The starting design is a 63-residue helical minibinder set against a DUF4262 domain-containing protein from Paenibacillus.

Target sequence: MTMNREERKKAMKMATAIAEMGWRADIVPASEYDGIHANYHTHGLQENFGHIDFQVVLPIDPSKTHAVMFQIIENIKEGKVYEEGKLYDDIIPMPMGFKVFKECGRDVLRLLIPDGQGRHPDDPQCEPFFRLQLDDYPFDS

Starting design: MDFEKSDKILKLNPKAKQLVLYAFYGSIAGPEAGKKAVIEKLGEKEYKKNYDFLKKKGFDIDN

Modelled complex:
């Protein structure tokens, strides 16, 4: 793997920013994967804040999704601990849930975002688009 | 705009951050619901001020 001068400067700037911020997000849009699920996930939270990293799989606009992840991390820095099986209303106006999934051999806390009627993905009445968040997609294989 | 730059802007401007978070909510609940909710939280004057600020900075907060 060979990097030119400009690539090395960018990589070092990125590494410095991660060290200062303590985290970063990787953004894999649905179009680069299976056409259905995005894979927006964090790195660094366990090492720097003692909190499991997050994942969002709904293909909502990446910049808006990143802002949500940023807010979650700011809350974690203030002492918040997010856990599966509980609902949280301190991020957006609708209560969100979480569930642990495997992602490339590690645990991540996947956001479970309710549909436009506030129904959660485990509700059979939840809109199909939002129920896809519970797919045990084959990343562990 | 890269996420490092956007994070810095939003950290320094918490009311503008609220507009972006509620735009995410609007992606779920519908754009009018998101706009209405953030106006109820911040007031119309602060909404317009921060909306203009975000547009100047290159954020896409319209749904």
């Amino acid at each position: 793997m060979t990097m030119n001068r400009e690539e090395r400067k960018k990589a070092m700037k990125m590494a410095t920013a991660i060290a200062e911020m303590g985290w970063r997000a990787d953004i894999v849009p649905a179009s680069e994967y299976d056409g259905i699920h995005a894979n927006y996930h964090t790195h660094g939270l366990q090492e720097n804040f003692g909190h499991i990293d997050f994942q969002v799989v709904l293909p909502i606009d990446p910049s808006k999704t990143h802002a949500v992840m940023f807010q979650i991390i700011e809350n974690i820095k203030e002492g918040k601990v997010y856990e599966e099986g509980k609902l949280y209303d301190d991020i957006i106006p609708m209560p969100m849930g979480f569930k642990v999934f495997k992602e490339c051999g590690r645990d991540v806390l996947r956001l479970l975002i309710p549909d436009g009627q506030g129904r959660h993905p485990d509700d059979p009445q939840c809109e199909p688009f939002f129920r896809l968040q519970l797919d045990d997609y084959p990343f562990d294989s | 705009m890269d996420f490092e730059k956007s994070d810095k802007i939003l950290k320094l401007n918490p009311k503008a951050k609220q507009l972006v978070l509620y735009a995410f909510y609007g992606s779920i609940a519908g754009p009018e619901a998101g706009k209405k909710a953030v106006i109820e939280k911040l007031g119309e004057k602060e909404y317009k001020k921060n909306y203009d600020f975000l547009k100047k900075k290159g954020f896409d907060i319209d749904n």

On the binder's first helix, Phe3, Asp7 and Lys11 lie around target His66 and Phe70. On its second, Val20 and Leu21 rest on target Ala67, Phe24 sits among target Ile60, Val68, Ile92 and Ile113, and Tyr25 covers target Pro93 and Met94. Nothing here has been made or tested; all structures and binding effects are predictions. Each variant is compared with the reference, the best design so far.

## Variant 1: S27A

What happens when S27A removes a hydroxyl from the second helix?

Prediction: The modelled interface deteriorates sharply. Binder Ser27 only grazes target Ile60 and Lys64, yet the variant has no reliable placement. Such light contacts do not explain the loss.

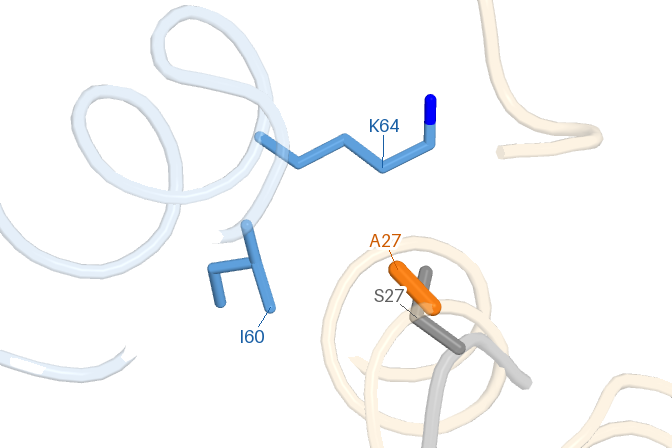
S27A beside target Ile60 and Lys64, with the old side chain gray, the new one orange and target residues blue. In every panel, a dashed line is a polar contact in that particular model; some don't hold up in repeat predictions, and the text doesn't count them.

## Variant 2: L21G

How much does L21G, deleting a second-helix side chain, matter?

Prediction: The modelled interaction is about as strong as before, and the reference stays. Binder Leu21 lies against target Ala67, Val68 and Gln71, whereas glycine hardly reaches the surface. The binder shifts, its Lys17 hydrogen-bonding to target Asn75 instead of Gln71 and its Val20 meeting target Val68, which may compensate.

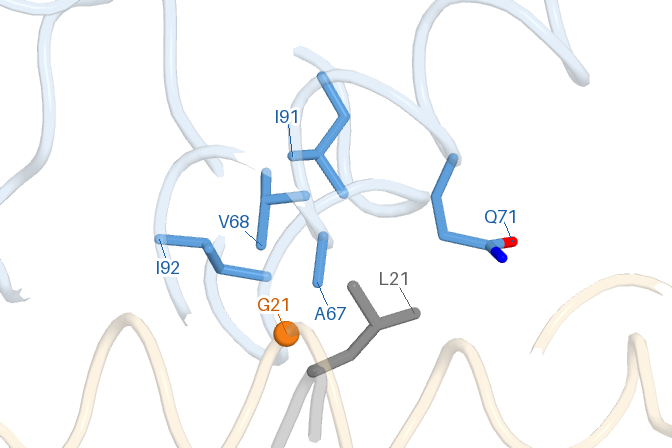
L21G with target Ala67, Val68, Gln71, Ile91 and Ile92.

## Variant 3: P14K

What does P14K do early in the second helix?

Prediction: The modelled interaction gets much weaker. Binder Pro14 has no lasting target contact, yet with lysine no clear binding mode emerges. An effect on the binder's own shape is possible.

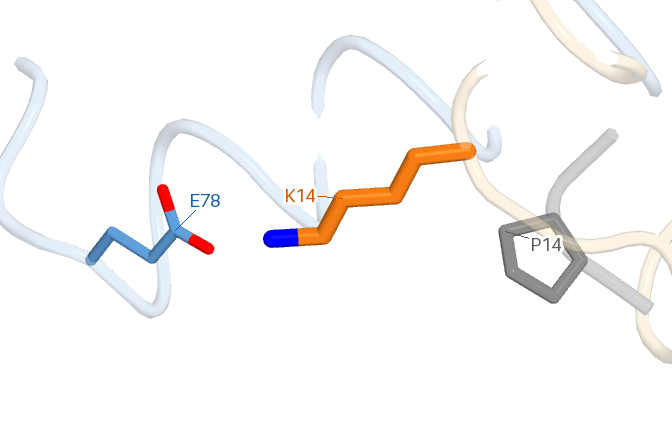
P14K with target Glu78.

## Variant 4: Y25K

What follows when Y25K trades a second-helix ring for a charge?

Prediction: The modelled interface deteriorates greatly. Binder Tyr25 covers target Pro93 and Met94, while the lysine variant cannot be placed with certainty. This nonpolar patch probably suits a broad ring.

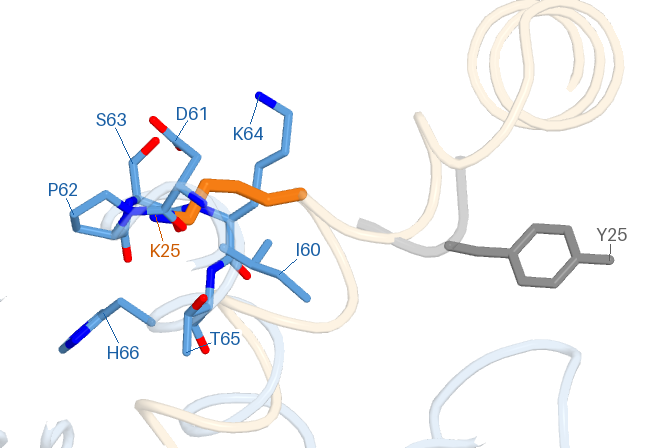
Y25K laid onto the earlier design's pose, with target Ile60 through His66.

## Variant 5: V20Y, Y22P, S27R

How do V20Y, Y22P and S27R fare together on the second helix?

Prediction: A far weaker modelled interaction results. Binder Val20 ordinarily meets target Ala67, and binder Tyr22 meets target Pro93, but this variant finds no settled position. A mid-helix proline may disrupt the backbone, though no change is isolated.

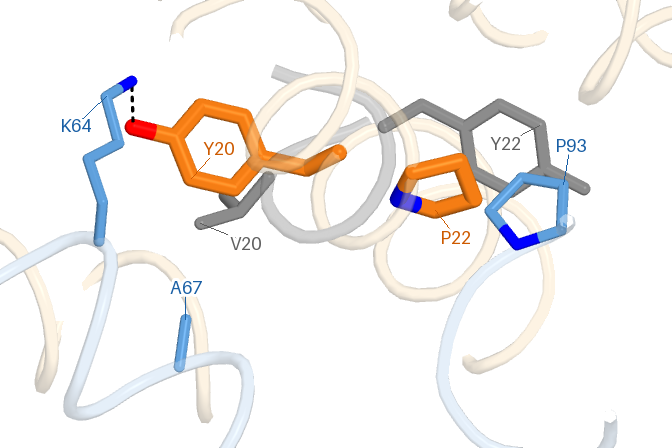
V20Y and Y22P with target Lys64, Ala67 and Pro93.

## Variant 6: F24Y, S27F, D62Q

What about F24Y and S27F in the second helix, with D62Q in the tail?

Prediction: The modelled interface deteriorates severely, leaving no dependable pose. Binder Phe24 occupies a largely nonpolar pocket, where burying a hydroxyl could be costly. Binder Ser27 and Asp62 merely brush target Lys64, but their replacements may contribute.

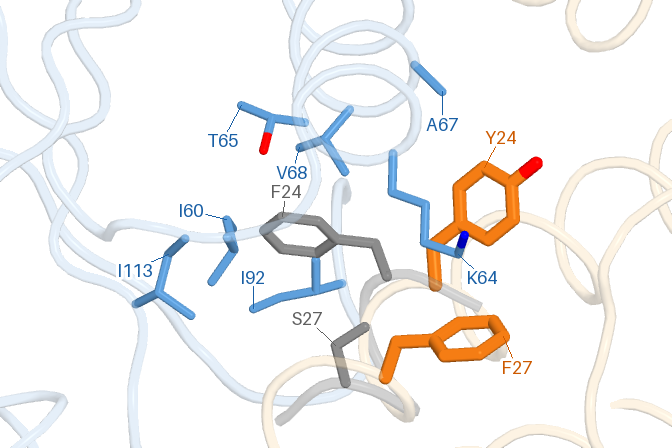
F24Y and S27F with target Ile60, Lys64, Val68, Ile92 and Ile113.

## Variant 7: F3L, D7S, K41F

Suppose the first helix takes F3L and D7S, and the third K41F?

Prediction: The modelled interaction becomes far weaker, with no trustworthy arrangement. The binder gives up the Phe3 ring against target Ile27 and His66, and the Asp7 carboxylate that bonds to that histidine. Either could matter, as could an indirect effect of replacing binder Lys41, outside the interface.

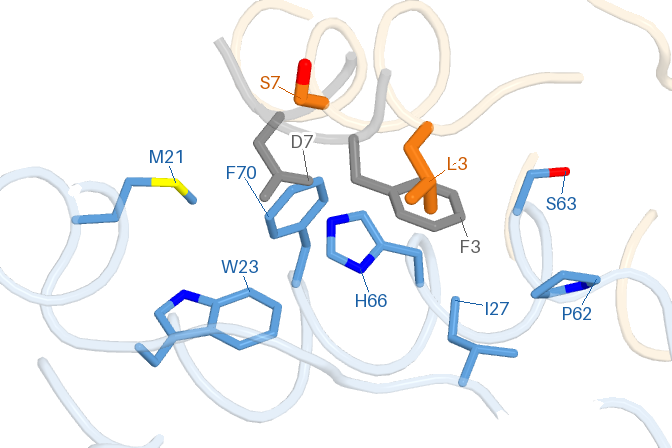
F3L and D7S with target Ile27, Pro62, Ser63, His66 and Phe70.

## Variant 8: S27K

How does S27K, a long charged side chain at the interface's edge, play out?

Prediction: The modelled interface deteriorates steeply, and the binder's position becomes uncertain. Repulsion from target Lys64 is conceivable, but alanine also fares badly here, so losing serine may itself matter. The starting design remains the reference.

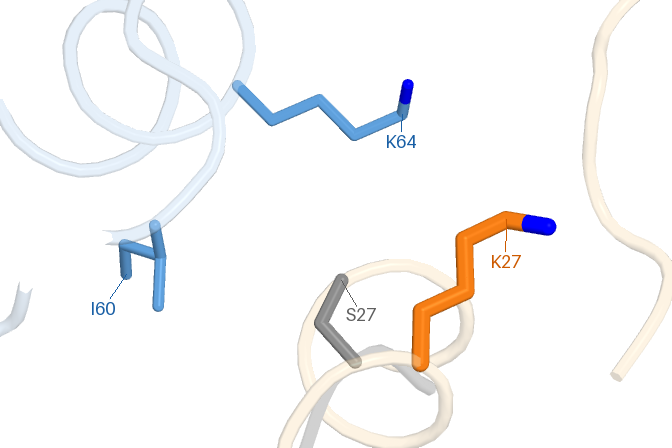
S27K with target Ile60 and Lys64.

## Variant 9: A33K

What comes of A33K in the third helix?

Prediction: The modelled interface improves, and this variant becomes the reference. Unlike alanine, binder Lys33 just reaches target Gly116. Elsewhere, binder Glu4 gains a salt bridge to target Arg24 and binder Ile28 meets target Ile60, so the benefit may be indirect.

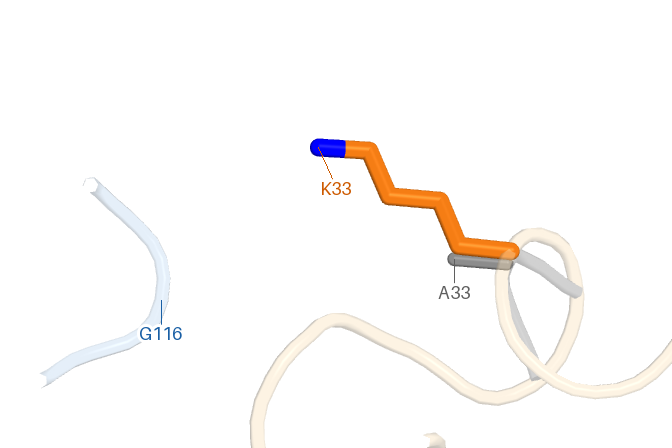
A33K with target Gly116.

## Variant 10: L10F, L12K, K49I

Where do L10F and L12K in the first helix, plus K49I in the fourth, lead?

Prediction: The modelled interaction gets stronger, and all three changes carry forward. Where binder Leu10 skims the surface, Phe10 lies against target His66, Ala67 and Phe70. Binder Ser6 now hydrogen-bonds to target His66 and binder Phe3 exchanges target Pro62 for Trp23, although the salt bridge to target Arg24 goes. Better coverage of the target helix is a plausible reason, but the other two changes, both outside the interface, may contribute.

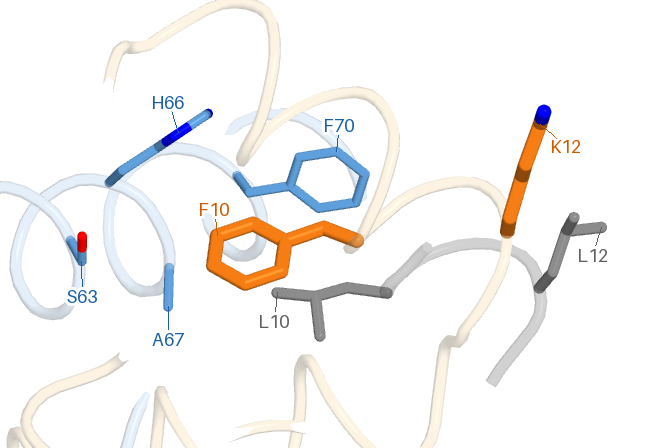
L10F and L12K with target Ser63, His66, Ala67 and Phe70.

## Variant 11: P14Y, S27A, A29M

What if the second helix takes P14Y, S27A and A29M at once?

Prediction: The modelled interface improves, giving a new reference. Binder Met29 settles against target Met94 and Gly116, where alanine only brushes the glycine. Binder Tyr14 makes no lasting contact, and binder Ala27 grazes target Ile60. The added nonpolar contact may help, though its share is unknown. Notice that S27A, damaging alone in the starting design, is tolerated in this setting.

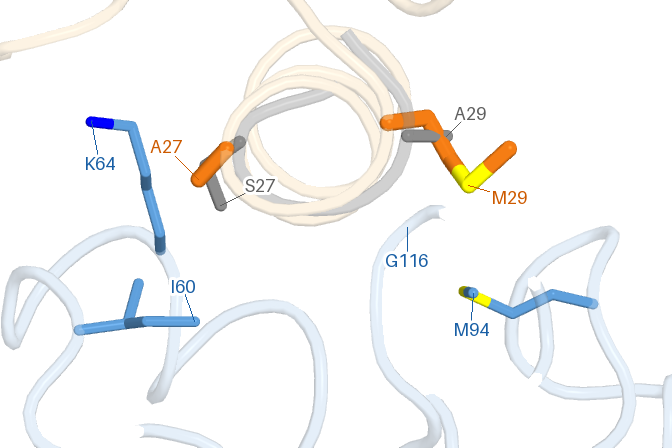
A29M and S27A with target Ile60, Lys64, Met94 and Gly116.

## Variant 12: F3Y

What does F3Y do by adding a hydroxyl in the first helix?

Prediction: The modelled interaction gets weaker. The ring keeps target Ile27 and His66 but leaves Trp23 and Ala25 for Pro62, and binder Asn63 loses its hydrogen bond to target Lys64. The site seems to prefer phenylalanine's shape and nonpolar edge.

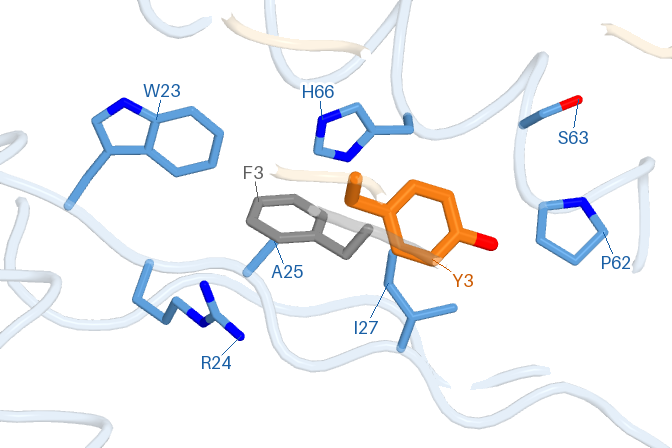
F3Y with target Trp23, Ala25, Ile27, Pro62 and His66.

## Variant 13: Q18K, F24W, Y25V

How does the second helix take to Q18K, F24W and Y25V?

Prediction: The modelled interface deteriorates markedly. Binder Trp24 stays in the pocket and hydrogen-bonds to the backbone of target Lys64. However, binder Val25 scarcely reaches target Pro93 and abandons Ile92 and Met94, while binder Lys18 has no steady contact. Uncovering that patch may be costly, as may the lost bond between binder Asp7 and target His66.

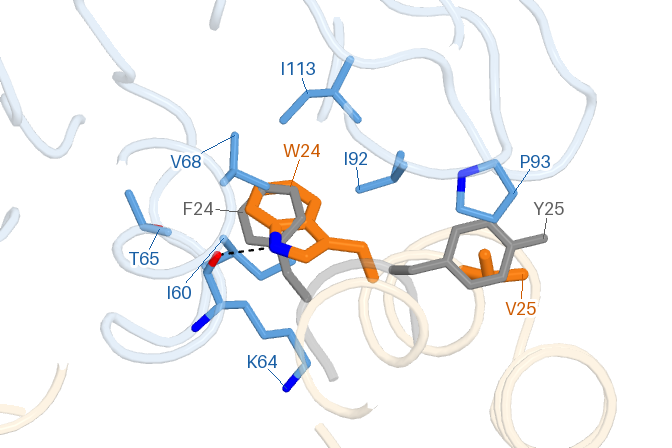
F24W and Y25V with target Ile60, Lys64, Val68, Ile92 and Pro93.

## Variant 14: L21Y

What happens when L21Y puts another ring on the second helix?

Prediction: The modelled interaction is much weaker. Binder Tyr21 hydrogen-bonds to the backbone of target Ile91 but loses leucine's contacts with target Ala67 and Ile92, and binder Tyr22 leaves target Pro93. Since glycine is tolerated in the starting design, excess bulk is a likely explanation.

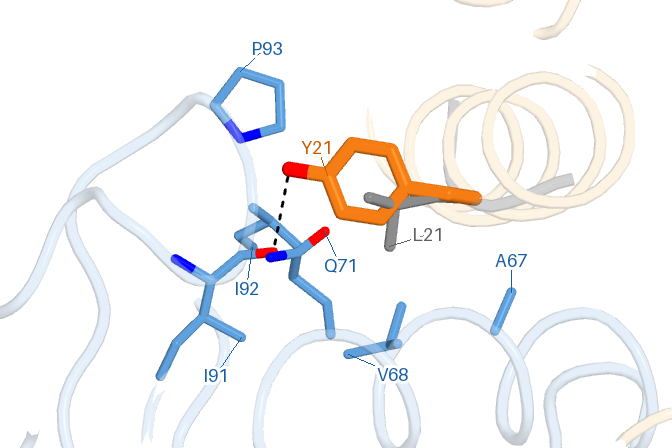
L21Y with target Ala67, Val68, Gln71, Ile91, Ile92 and Pro93.

## Variant 15: F3H, A27I, N63D

What results from F3H in the first helix, A27I in the second and N63D in the tail?

Prediction: Together they make the modelled interface deteriorate greatly. Binder His3 bonds to the backbone of target Ala25 but loses target Ile27. The binder's own Ile27 presses on target Ile60 and Lys64, while its Asp63 lacks asparagine's hydrogen bond to that lysine. These effects cannot be separated.

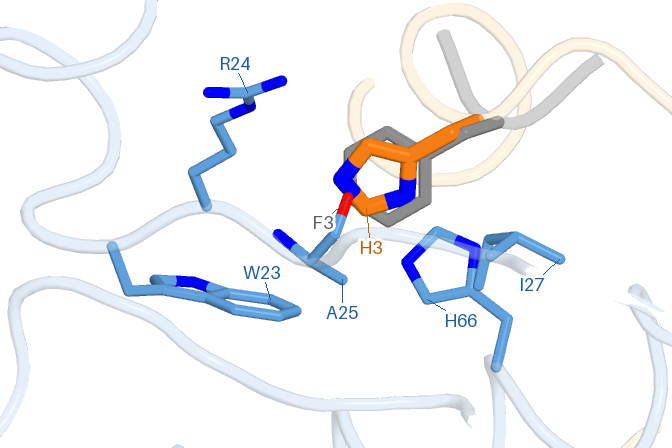
F3H with target Trp23, Ala25, Ile27 and His66.

## Variant 16: V20F, A23Y, Y25F

How do the aromatic changes V20F, A23Y and Y25F suit the second helix?

Prediction: The modelled interaction gets far weaker. Binder Phe20 loses valine's contact with target Ala67, and binder Tyr23 loses alanine's with target Lys64. Binder Phe25 moves toward target Val68 and Ile113, while binder Phe24 loses target Thr65, Val68 and Ile92. The rings may be competing for space.

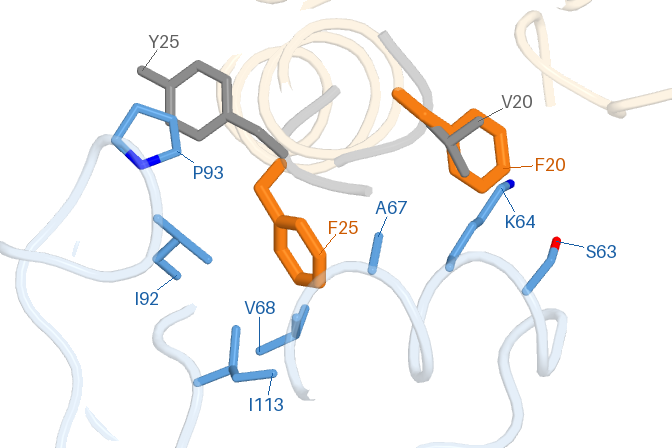
Y25F and V20F with target Lys64, Ala67, Val68, Ile92, Pro93 and Ile113.

## What the predictions favor

The best design is variant 11, carrying L10F, L12K, P14Y, S27A, A29M, A33K and K49I. Its modelled interface is far better than that of the starting design.

Final design: MDFEKSDKIFKKNYKAKQLVLYAFYGAIMGPEKGKKAVIEKLGEKEYKINYDFLKKKGFDIDN

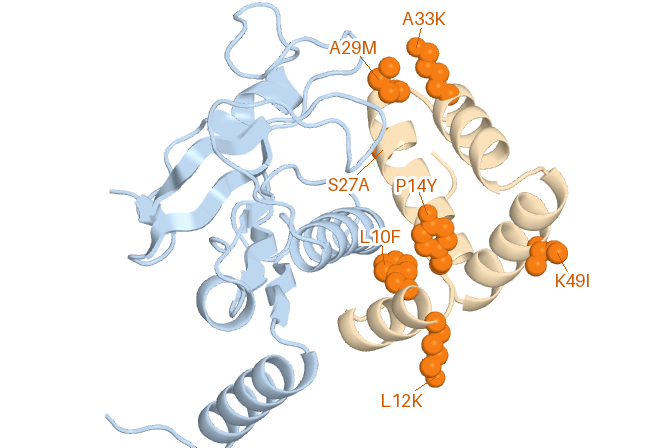
The final complex, with the target pale blue, the binder pale orange and side chains that differ from the start as orange spheres.

The predictions favor a nonpolar second-helix face: binder Phe24 in the pocket of target Ile60, Val68, Ile92 and Ile113, binder Tyr25 across target Pro93, and binder Ile28 and Met29 around target Met94. On the first helix they favor phenylalanine at position 3, against target Trp23, Ile27 and His66, with another at position 10 beside target Phe70. Polar groups border this core: binder Ser6 and Asp7 bond to target His66, binder Lys17 to target Gln71 and Glu74, and binder Asp60 and Asn63 to target Lys64.

They disfavor polar rings at binder position 3, tyrosine at 21 and lysine at 25. Combined changes also caution, less conclusively, against bulk at 20, 23 and 27, proline at 22 and replacing Phe24. Variants that gain a hydrogen bond while giving up nonpolar fit often have much weaker predicted binding.